# Substitutions in a minibinder against a DUF4873 protein

The target is a DUF4873 domain-containing protein from Micromonosporaceae.

Target sequence: MASLDEEYNGPEEEYRGPATLHDGEADHPVEIRLSARFEPVEGRFRWAGRTAPDETLRERVAGGLRQASLALPGSTAVDVRLSEPDPWGGIRLSGTGTPPWFRGFSV

Starting binder sequence: SSEGERSLEFFLQFMINSSMRLLRRKGSRVSADDLLRFFERSGQQLAQDIVDNGLLSRREAQRIFRRFDRKFRREVREYLASQ

Backbone model:
Amino acid sequence: MASLDEEYNGPEEEYRGPATLHDGEADHPVEIRLSARFEPVEGRFRWAGRTAPDETLRERVAGGLRQASLALPGSTAVDVRLSEPDPWGGIRLSGTGTPPWFRGFSV
Amino acid sequence: SSEGERSLEFFLQFMINSSMRLLRRKGSRVSADDLLRFFERSGQQLAQDIVDNGLLSRREAQRIFRRFDRKFRREVREYLASQ
Repeated sequence: MASLDEEYNGPEEEYRGPATLHDGEADHPVEIRLSARFEPVEGRFRWAGRTAPDETLRERVAGGLRQASLALPGSTAVDVRLSEPDPWGGIRLSGTGTPPWFRGFSV
Repeated sequence: SSEGERSLEFFLQFMINSSMRLLRRKGSRVSADDLLRFFERSGQQLAQDIVDNGLLSRREAQRIFRRFDRKFRREVREYLASQ
């Protein structure tokens, strides 16, 4: 599915697709969109985005869940922070370090 | 190229692009020498992460890193010469 001819370059700066959030008790399959930034002075990546609305996950976040593990297909889980839902029920996700869609984490 | 090579190349290029954007920003306090130093440190760490995860050998990862380091140095030089 790579597509250099598609002109752009956004696919690898962004991930759109399925993931699993593990909250210490249960797995939540979700659809997410993440994008990455590199901070040259700090020497690290940051990444952030949102889930599609998910009522079960929203209820956990409303109950105080703020940290979880995020696993993308074919890669190992990484730490992720969760923030309060937006008005439509999507959960904000954020993290630091190599973006999880970069295959360097899946060994 | 392998998936590990493509990923390393993509992220090194992404780091170059972010660094050039910062270098060109008006009022930036970061010097070109600082950005070159930060890139070397961060790029070497990324390359080492790839090696530690078994996706490339140390030699392969270093070869790719050095190619992008030369590319970044060239882009910086060309930008500064155009000012």

Every structure and outcome here is a computed prediction, and none is an experimental measurement.

## R41V+N53Q

Would you expect R41V+N53Q to help this binder engage the target? No, it is predicted to hinder engagement. On the binder's second helix, Arg41 only grazes target Val41, and Asn53 has no settled partner. The mutant cannot be placed reliably, so contacts offer no explanation. The starting design remains the parent sequence, the best so far and the basis of the next mutant.

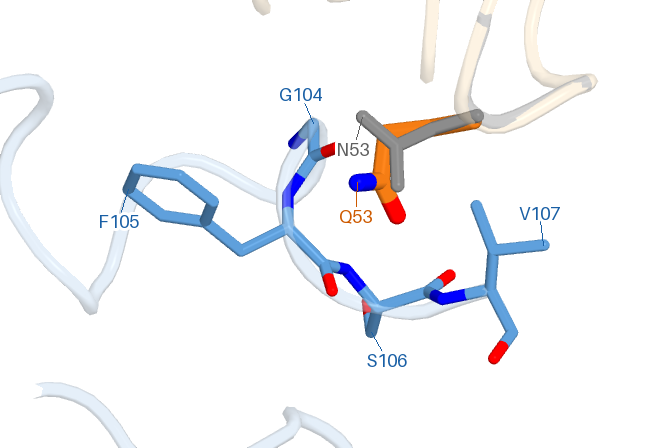
N53Q overlaid on the parent's pose, with the old side chain gray, the new one orange, and target Gly104, Phe105, Ser106 and Val107 blue. Only one of the repeated predictions is pictured each time, with dashes for its possible hydrogen bonds; only those that persist from model to model count as bonds in the text.

## M15W

Does M15W sacrifice binding strength? Yes, predicted strength falls, so methionine stays. Met15, on the binder's first helix, rests against target Phe38 and Phe45. The mutant's position is uncertain, but a rigid indole may be too bulky where flexible methionine fits.

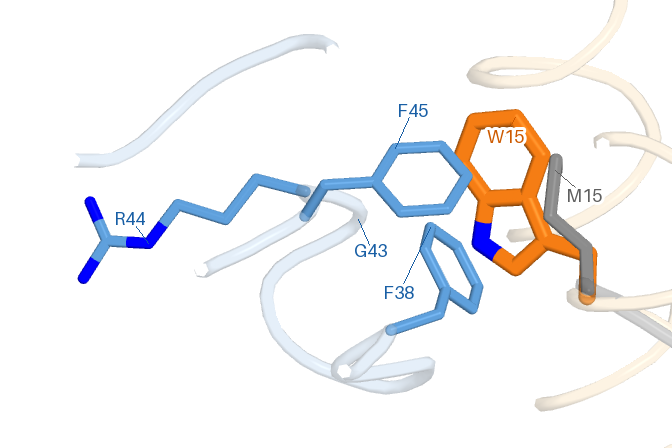
M15W overlaid on the parent's pose, with target Phe38 and Phe45.

## F38N

How does F38N alter the way the binder recognises the target? Predicted recognition improves greatly, and this mutant becomes the parent sequence. The binder's Phe38, on the second helix, lies against target Pro40 and Val41. Asn38 instead hydrogen-bonds to their backbone and touches Gly43, suggesting that this loop suits a small polar partner.

The binder also shifts: its Arg41 bonds to the backbone of target Glu42, while its Leu46 meets target Thr98 and its Asp49 hydrogen-bonds to that threonine.

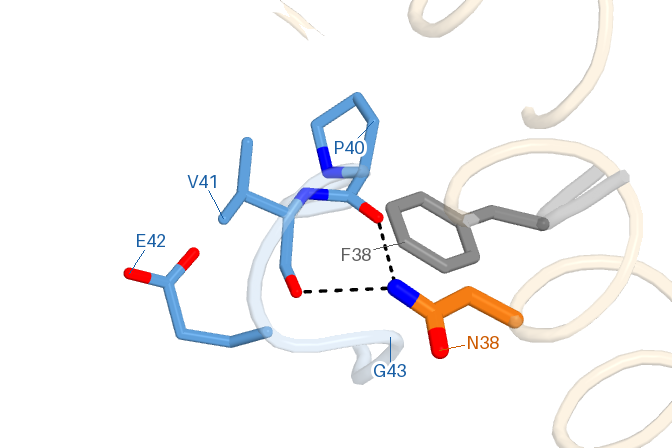
F38N beside target Pro40, Val41, Glu42 and Gly43.

## S42N+I50W

Is the S42N+I50W mutant a stronger or weaker binder than the parent sequence? Far weaker in the prediction, so it is dropped. On the second helix, Ser42 touches target Phe38 and hydrogen-bonds to the Gly43 backbone, whereas Asn42 merely rests against Gly43. Trp50 gives up Ile50's contact with target Phe102. The binder moves, and its Arg41 loses the bond to target Glu42. Either larger side chain could be responsible.

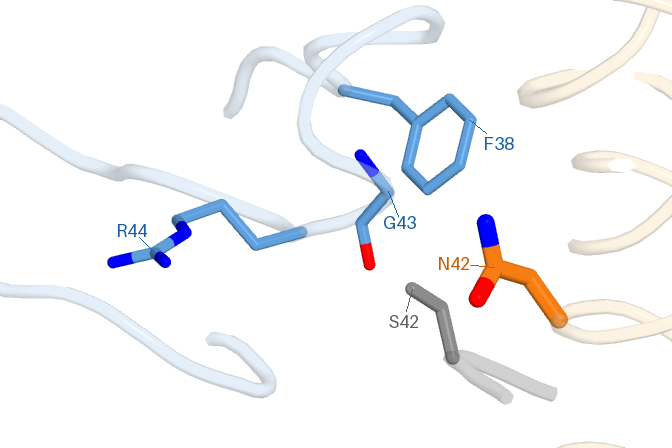
S42N with target Phe38, Gly43 and Arg44.

## S18R

If you tried S18R, what would you anticipate for binding? A steep decline is predicted, so serine stays. Both side chains reach from the first helix to target Phe38, although binder Phe14 loses target Ala36 in the mutant. That hardly explains so large an effect; perhaps the aromatic surface accommodates a long, charged neighbour poorly.

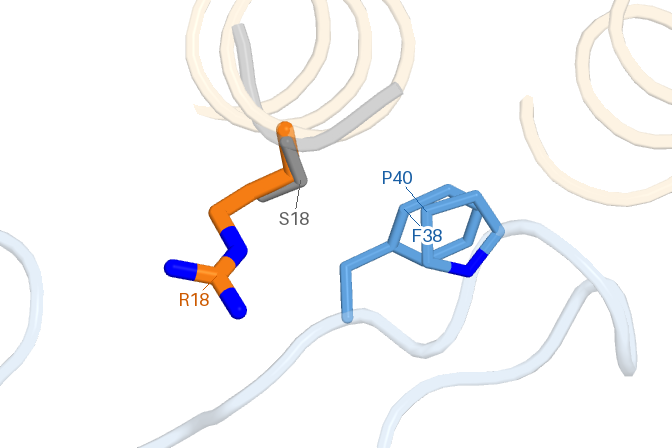
S18R with target Phe38 and Pro40.

## F11W

With F11W, would the binder hold the target more firmly? Yes, the computed hold is firmer, and Trp11 joins the parent sequence. Phe11, on the first helix, contacts target Phe45, Pro99 and Phe102. Tryptophan keeps these and extends to Glu12, Glu13, Ala36 and Trp101. Its broader ring probably fills the site better, outweighing the packing lost by binder Ser7 and Leu46.

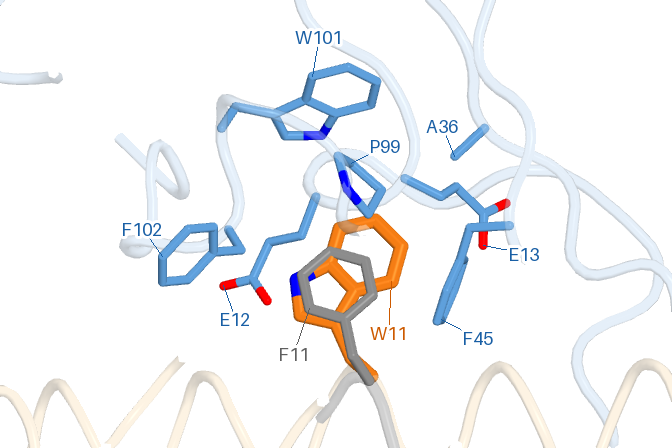
F11W among target Glu12, Glu13, Ala36, Phe45, Pro99, Trp101 and Phe102.

## M15F+N38R

Should M15F+N38R help the binder engage the target? No, modelled engagement suffers badly, and neither substitution is kept. The pair replaces both the methionine lying against target Phe38 and Phe45 and the asparagine bonded to the target's Pro40 and Val41 backbone. No dependable pose emerges, and the two effects cannot be separated.

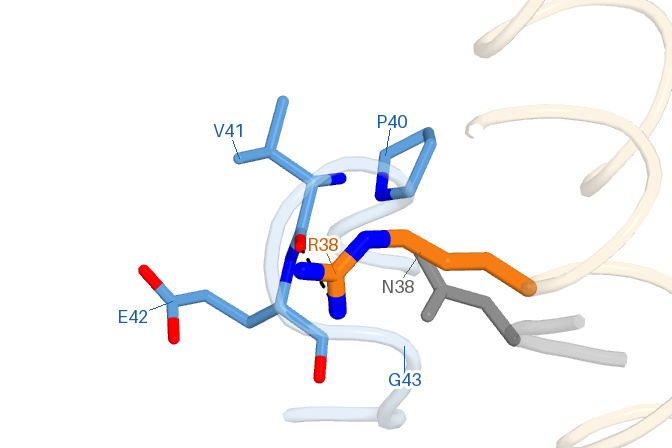
N38R with target Pro40, Val41, Glu42 and Gly43.

## E3Q+W11R

Does E3Q+W11R cost binding strength? Yes, a great deal by prediction, so the parent sequence stands. Near the start of the first helix, Gln3 only brushes the target, as Glu3 does. Arg11 forms a salt bridge with target Glu12 and hydrogen bonds with Ser106 and the Trp101 backbone, but of tryptophan's packing it retains only Phe102.

The shifted binder also pairs its Asp49 with target Arg103. These polar gains probably cannot replace the aromatic packing, though neither substitution is tested alone.

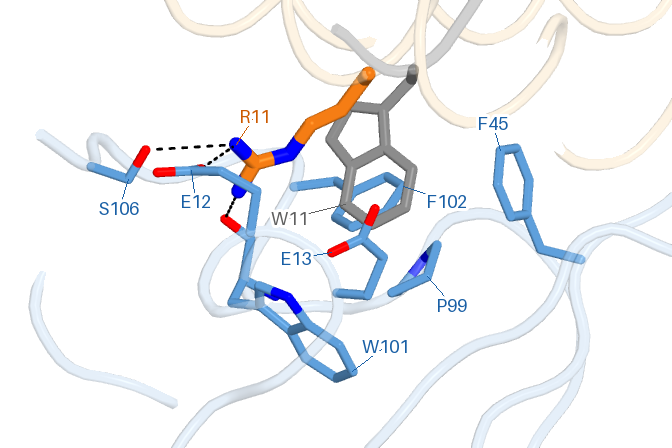
W11R with target Glu12, Phe45, Trp101, Phe102 and Ser106.

## E3P+D34R

What does E3P+D34R do to recognition of the target? Predicted recognition improves, and both substitutions enter the parent sequence. Pro3 loses Glu3's faint touch on target Arg103. On the second helix, Arg34 reaches target Val41, whereas Asp34 has no lasting contact. The new packing, the removal of negative charge or proline's effect on the helix start might each contribute.

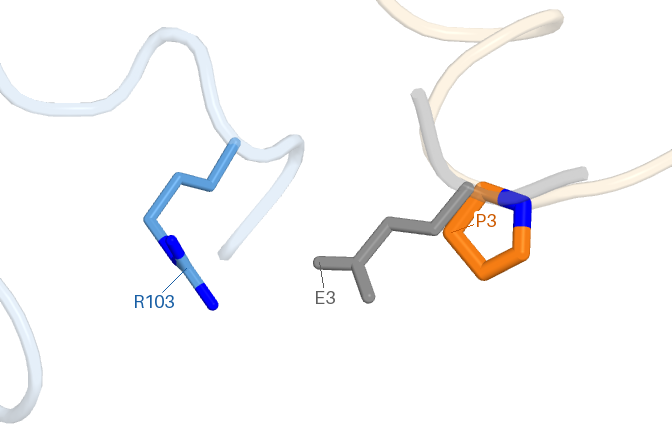
E3P with target Arg103.

## S42A

Does the S42A mutant bind more strongly or more weakly than the parent sequence? Neither: it is predicted to be about on par, and serine is retained. Ala42 loses the hydrogen bond to the target's Gly43 backbone but still touches target Phe38. A compact fit seems to matter more here than the hydroxyl.

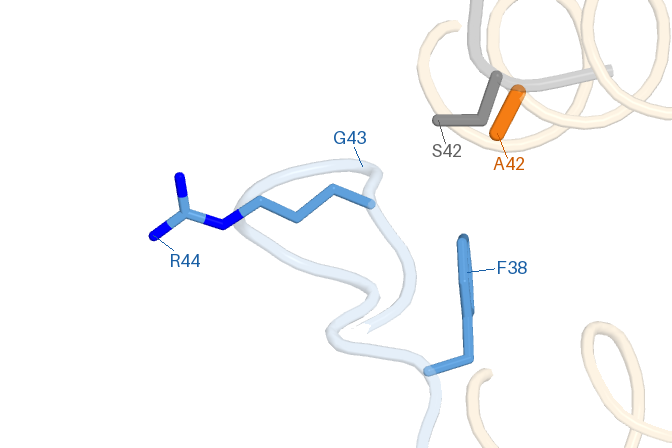
S42A with target Phe38, Gly43 and Arg44.

## R34E

What would you anticipate for binding with R34E? Essentially no change is predicted, so arginine stays. Glu34 reverses the charge and only skims target Val41, against which Arg34 packs. Neither positive charge nor that packing appears essential.

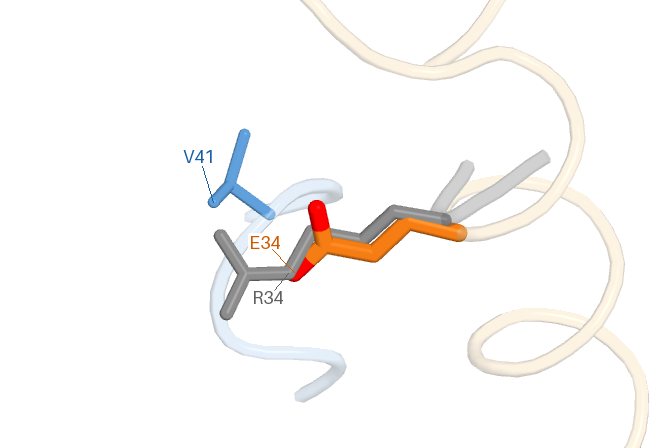
R34E beside target Val41.

## S42F

Would the binder grip more firmly with S42F? No, the modelled grip is less firm, and the mutant is set aside. Phe42 leans on target Gly43, losing both the backbone bond and the contact with target Phe38, while binder Asn53 gains target Arg103. Since alanine manages without the bond, bulk is the likelier problem.

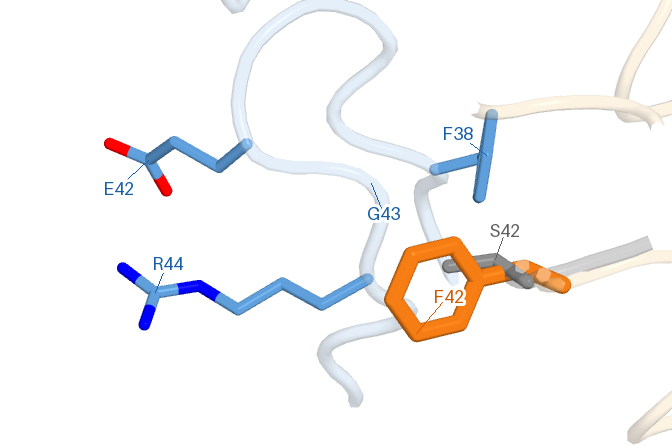
S42F with target Phe38, Glu42, Gly43 and Arg44.

## F14L+L35E

Would you expect F14L+L35E to aid engagement? No, it is predicted to hinder it severely, and the pair is discarded. Phe14, on the first helix, spans target Glu13, Ala36, Arg37, Phe38 and Phe45; Leu14 reaches only Glu13. Leu35, on the second helix, covers target Pro40 and Val41; Glu35 keeps only Pro40. Binder Trp11 and Ser19 also lose contacts. Reduced packing, a charge against a nonpolar loop, or both could explain the drop.

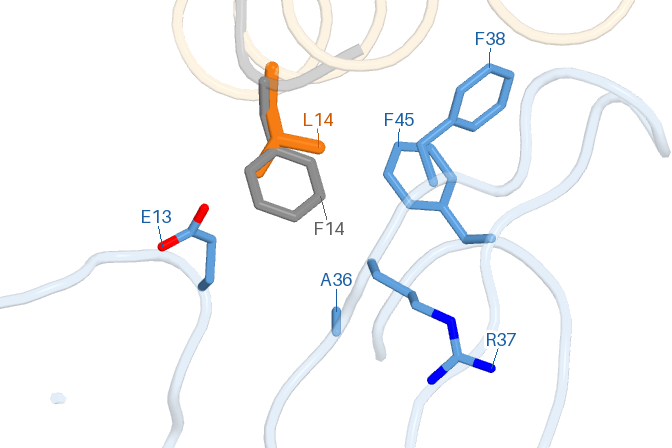
F14L with target Glu13, Ala36, Arg37, Phe38 and Phe45.

## W11T

Does W11T give up binding strength? Yes, computed strength declines, so tryptophan stays. Thr11 keeps only target Phe45 and Phe102. The binder shifts, bringing its Phe10 and Phe14 onto target Phe102 but breaking the bond from its Asp49 to target Thr98. Threonine is probably too small to fill the site.

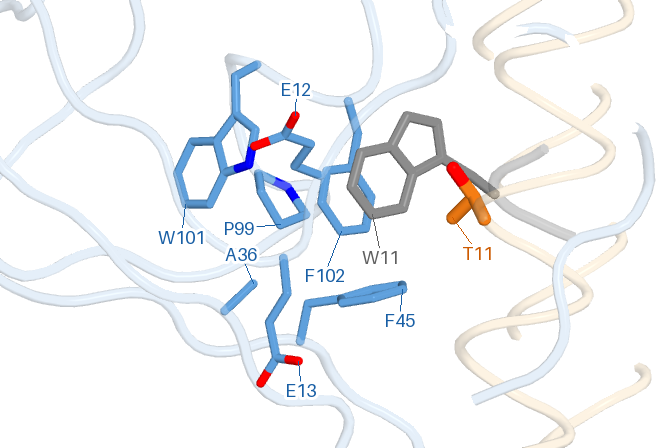
W11T with target Glu12, Glu13, Ala36, Phe45, Pro99, Trp101 and Phe102.

## F14I

How does F14I affect recognition? Predicted recognition is about unchanged, and the parent sequence keeps phenylalanine. Like leucine, Ile14 retains only target Glu13. Contacts elsewhere may compensate: binder Arg6 meets target Tyr8, and binder Ser7 and Phe10 meet target Pro11. The ring thus seems replaceable, which casts suspicion on L35E in the earlier pair without proving it responsible.

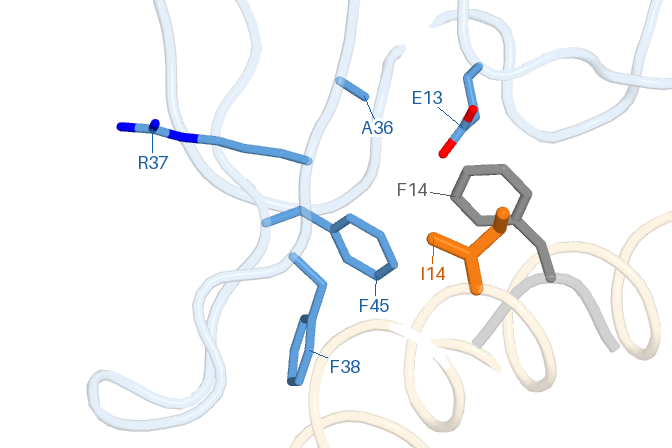
F14I with target Glu13, Ala36, Arg37, Phe38 and Phe45.

## R34T

Is the R34T mutant a stronger or weaker binder than the parent sequence? They are predicted to be about level, so Arg34 remains. Threonine, like glutamate, scarcely reaches target Val41. The gain from E3P+D34R may therefore owe more to Pro3, or to removing aspartate, than to arginine itself.

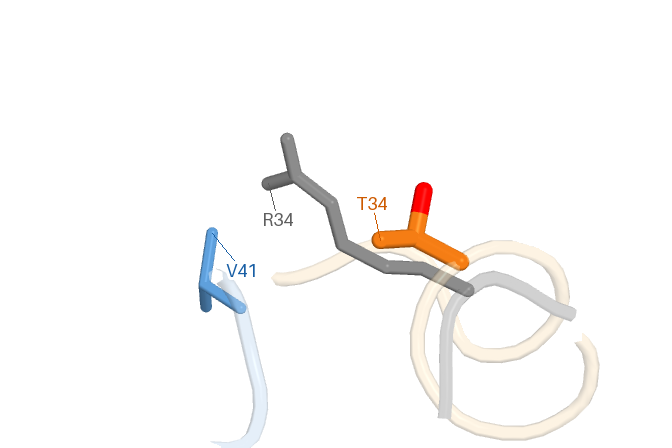
R34T beside target Val41.

## What does this target want from a binder?

The best design overall carries E3P+F11W+D34R+F38N. It ranks far above the start, and its interface is predicted with confidence.

Final binder sequence: SSPGERSLEFWLQFMINSSMRLLRRKGSRVSADRLLRNFERSGQQLAQDIVDNGLLSRREAQRIFRRFDRKFRREVREYLASQ

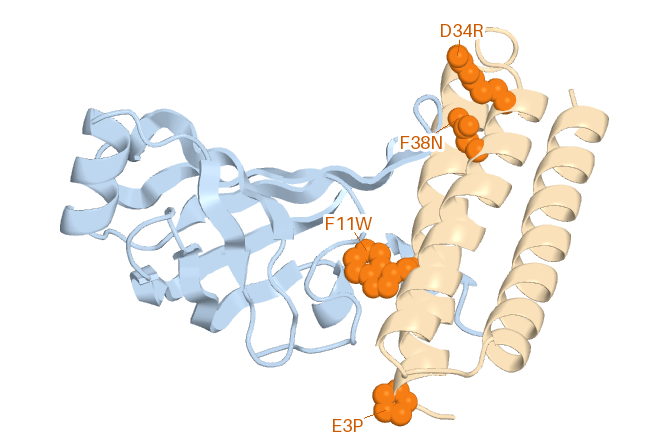
The whole final complex, with the target pale blue, the binder pale orange and the side chains that differ from the start as orange spheres.

On the binder's first helix, the predictions favor a broad aromatic side chain at position 11, with tryptophan the best tried against target Phe45, Pro99, Trp101 and Phe102. They also favor flexible Met15 and small Ser18 against target Phe38. Position 14 accepts phenylalanine or isoleucine.

On the second helix, they favor Asn38 for hydrogen bonding to the backbone of target Pro40 and Val41, and a small serine or alanine at position 42. Nonpolar Leu35 is probably worth keeping, while position 34 tolerates arginine, glutamate or threonine.

They argue against extra bulk at binder positions 15, 18 and 42, and against a small residue at 11. Charge at 11, 35 or 38 also looks unfavorable, although that evidence comes only from paired substitutions.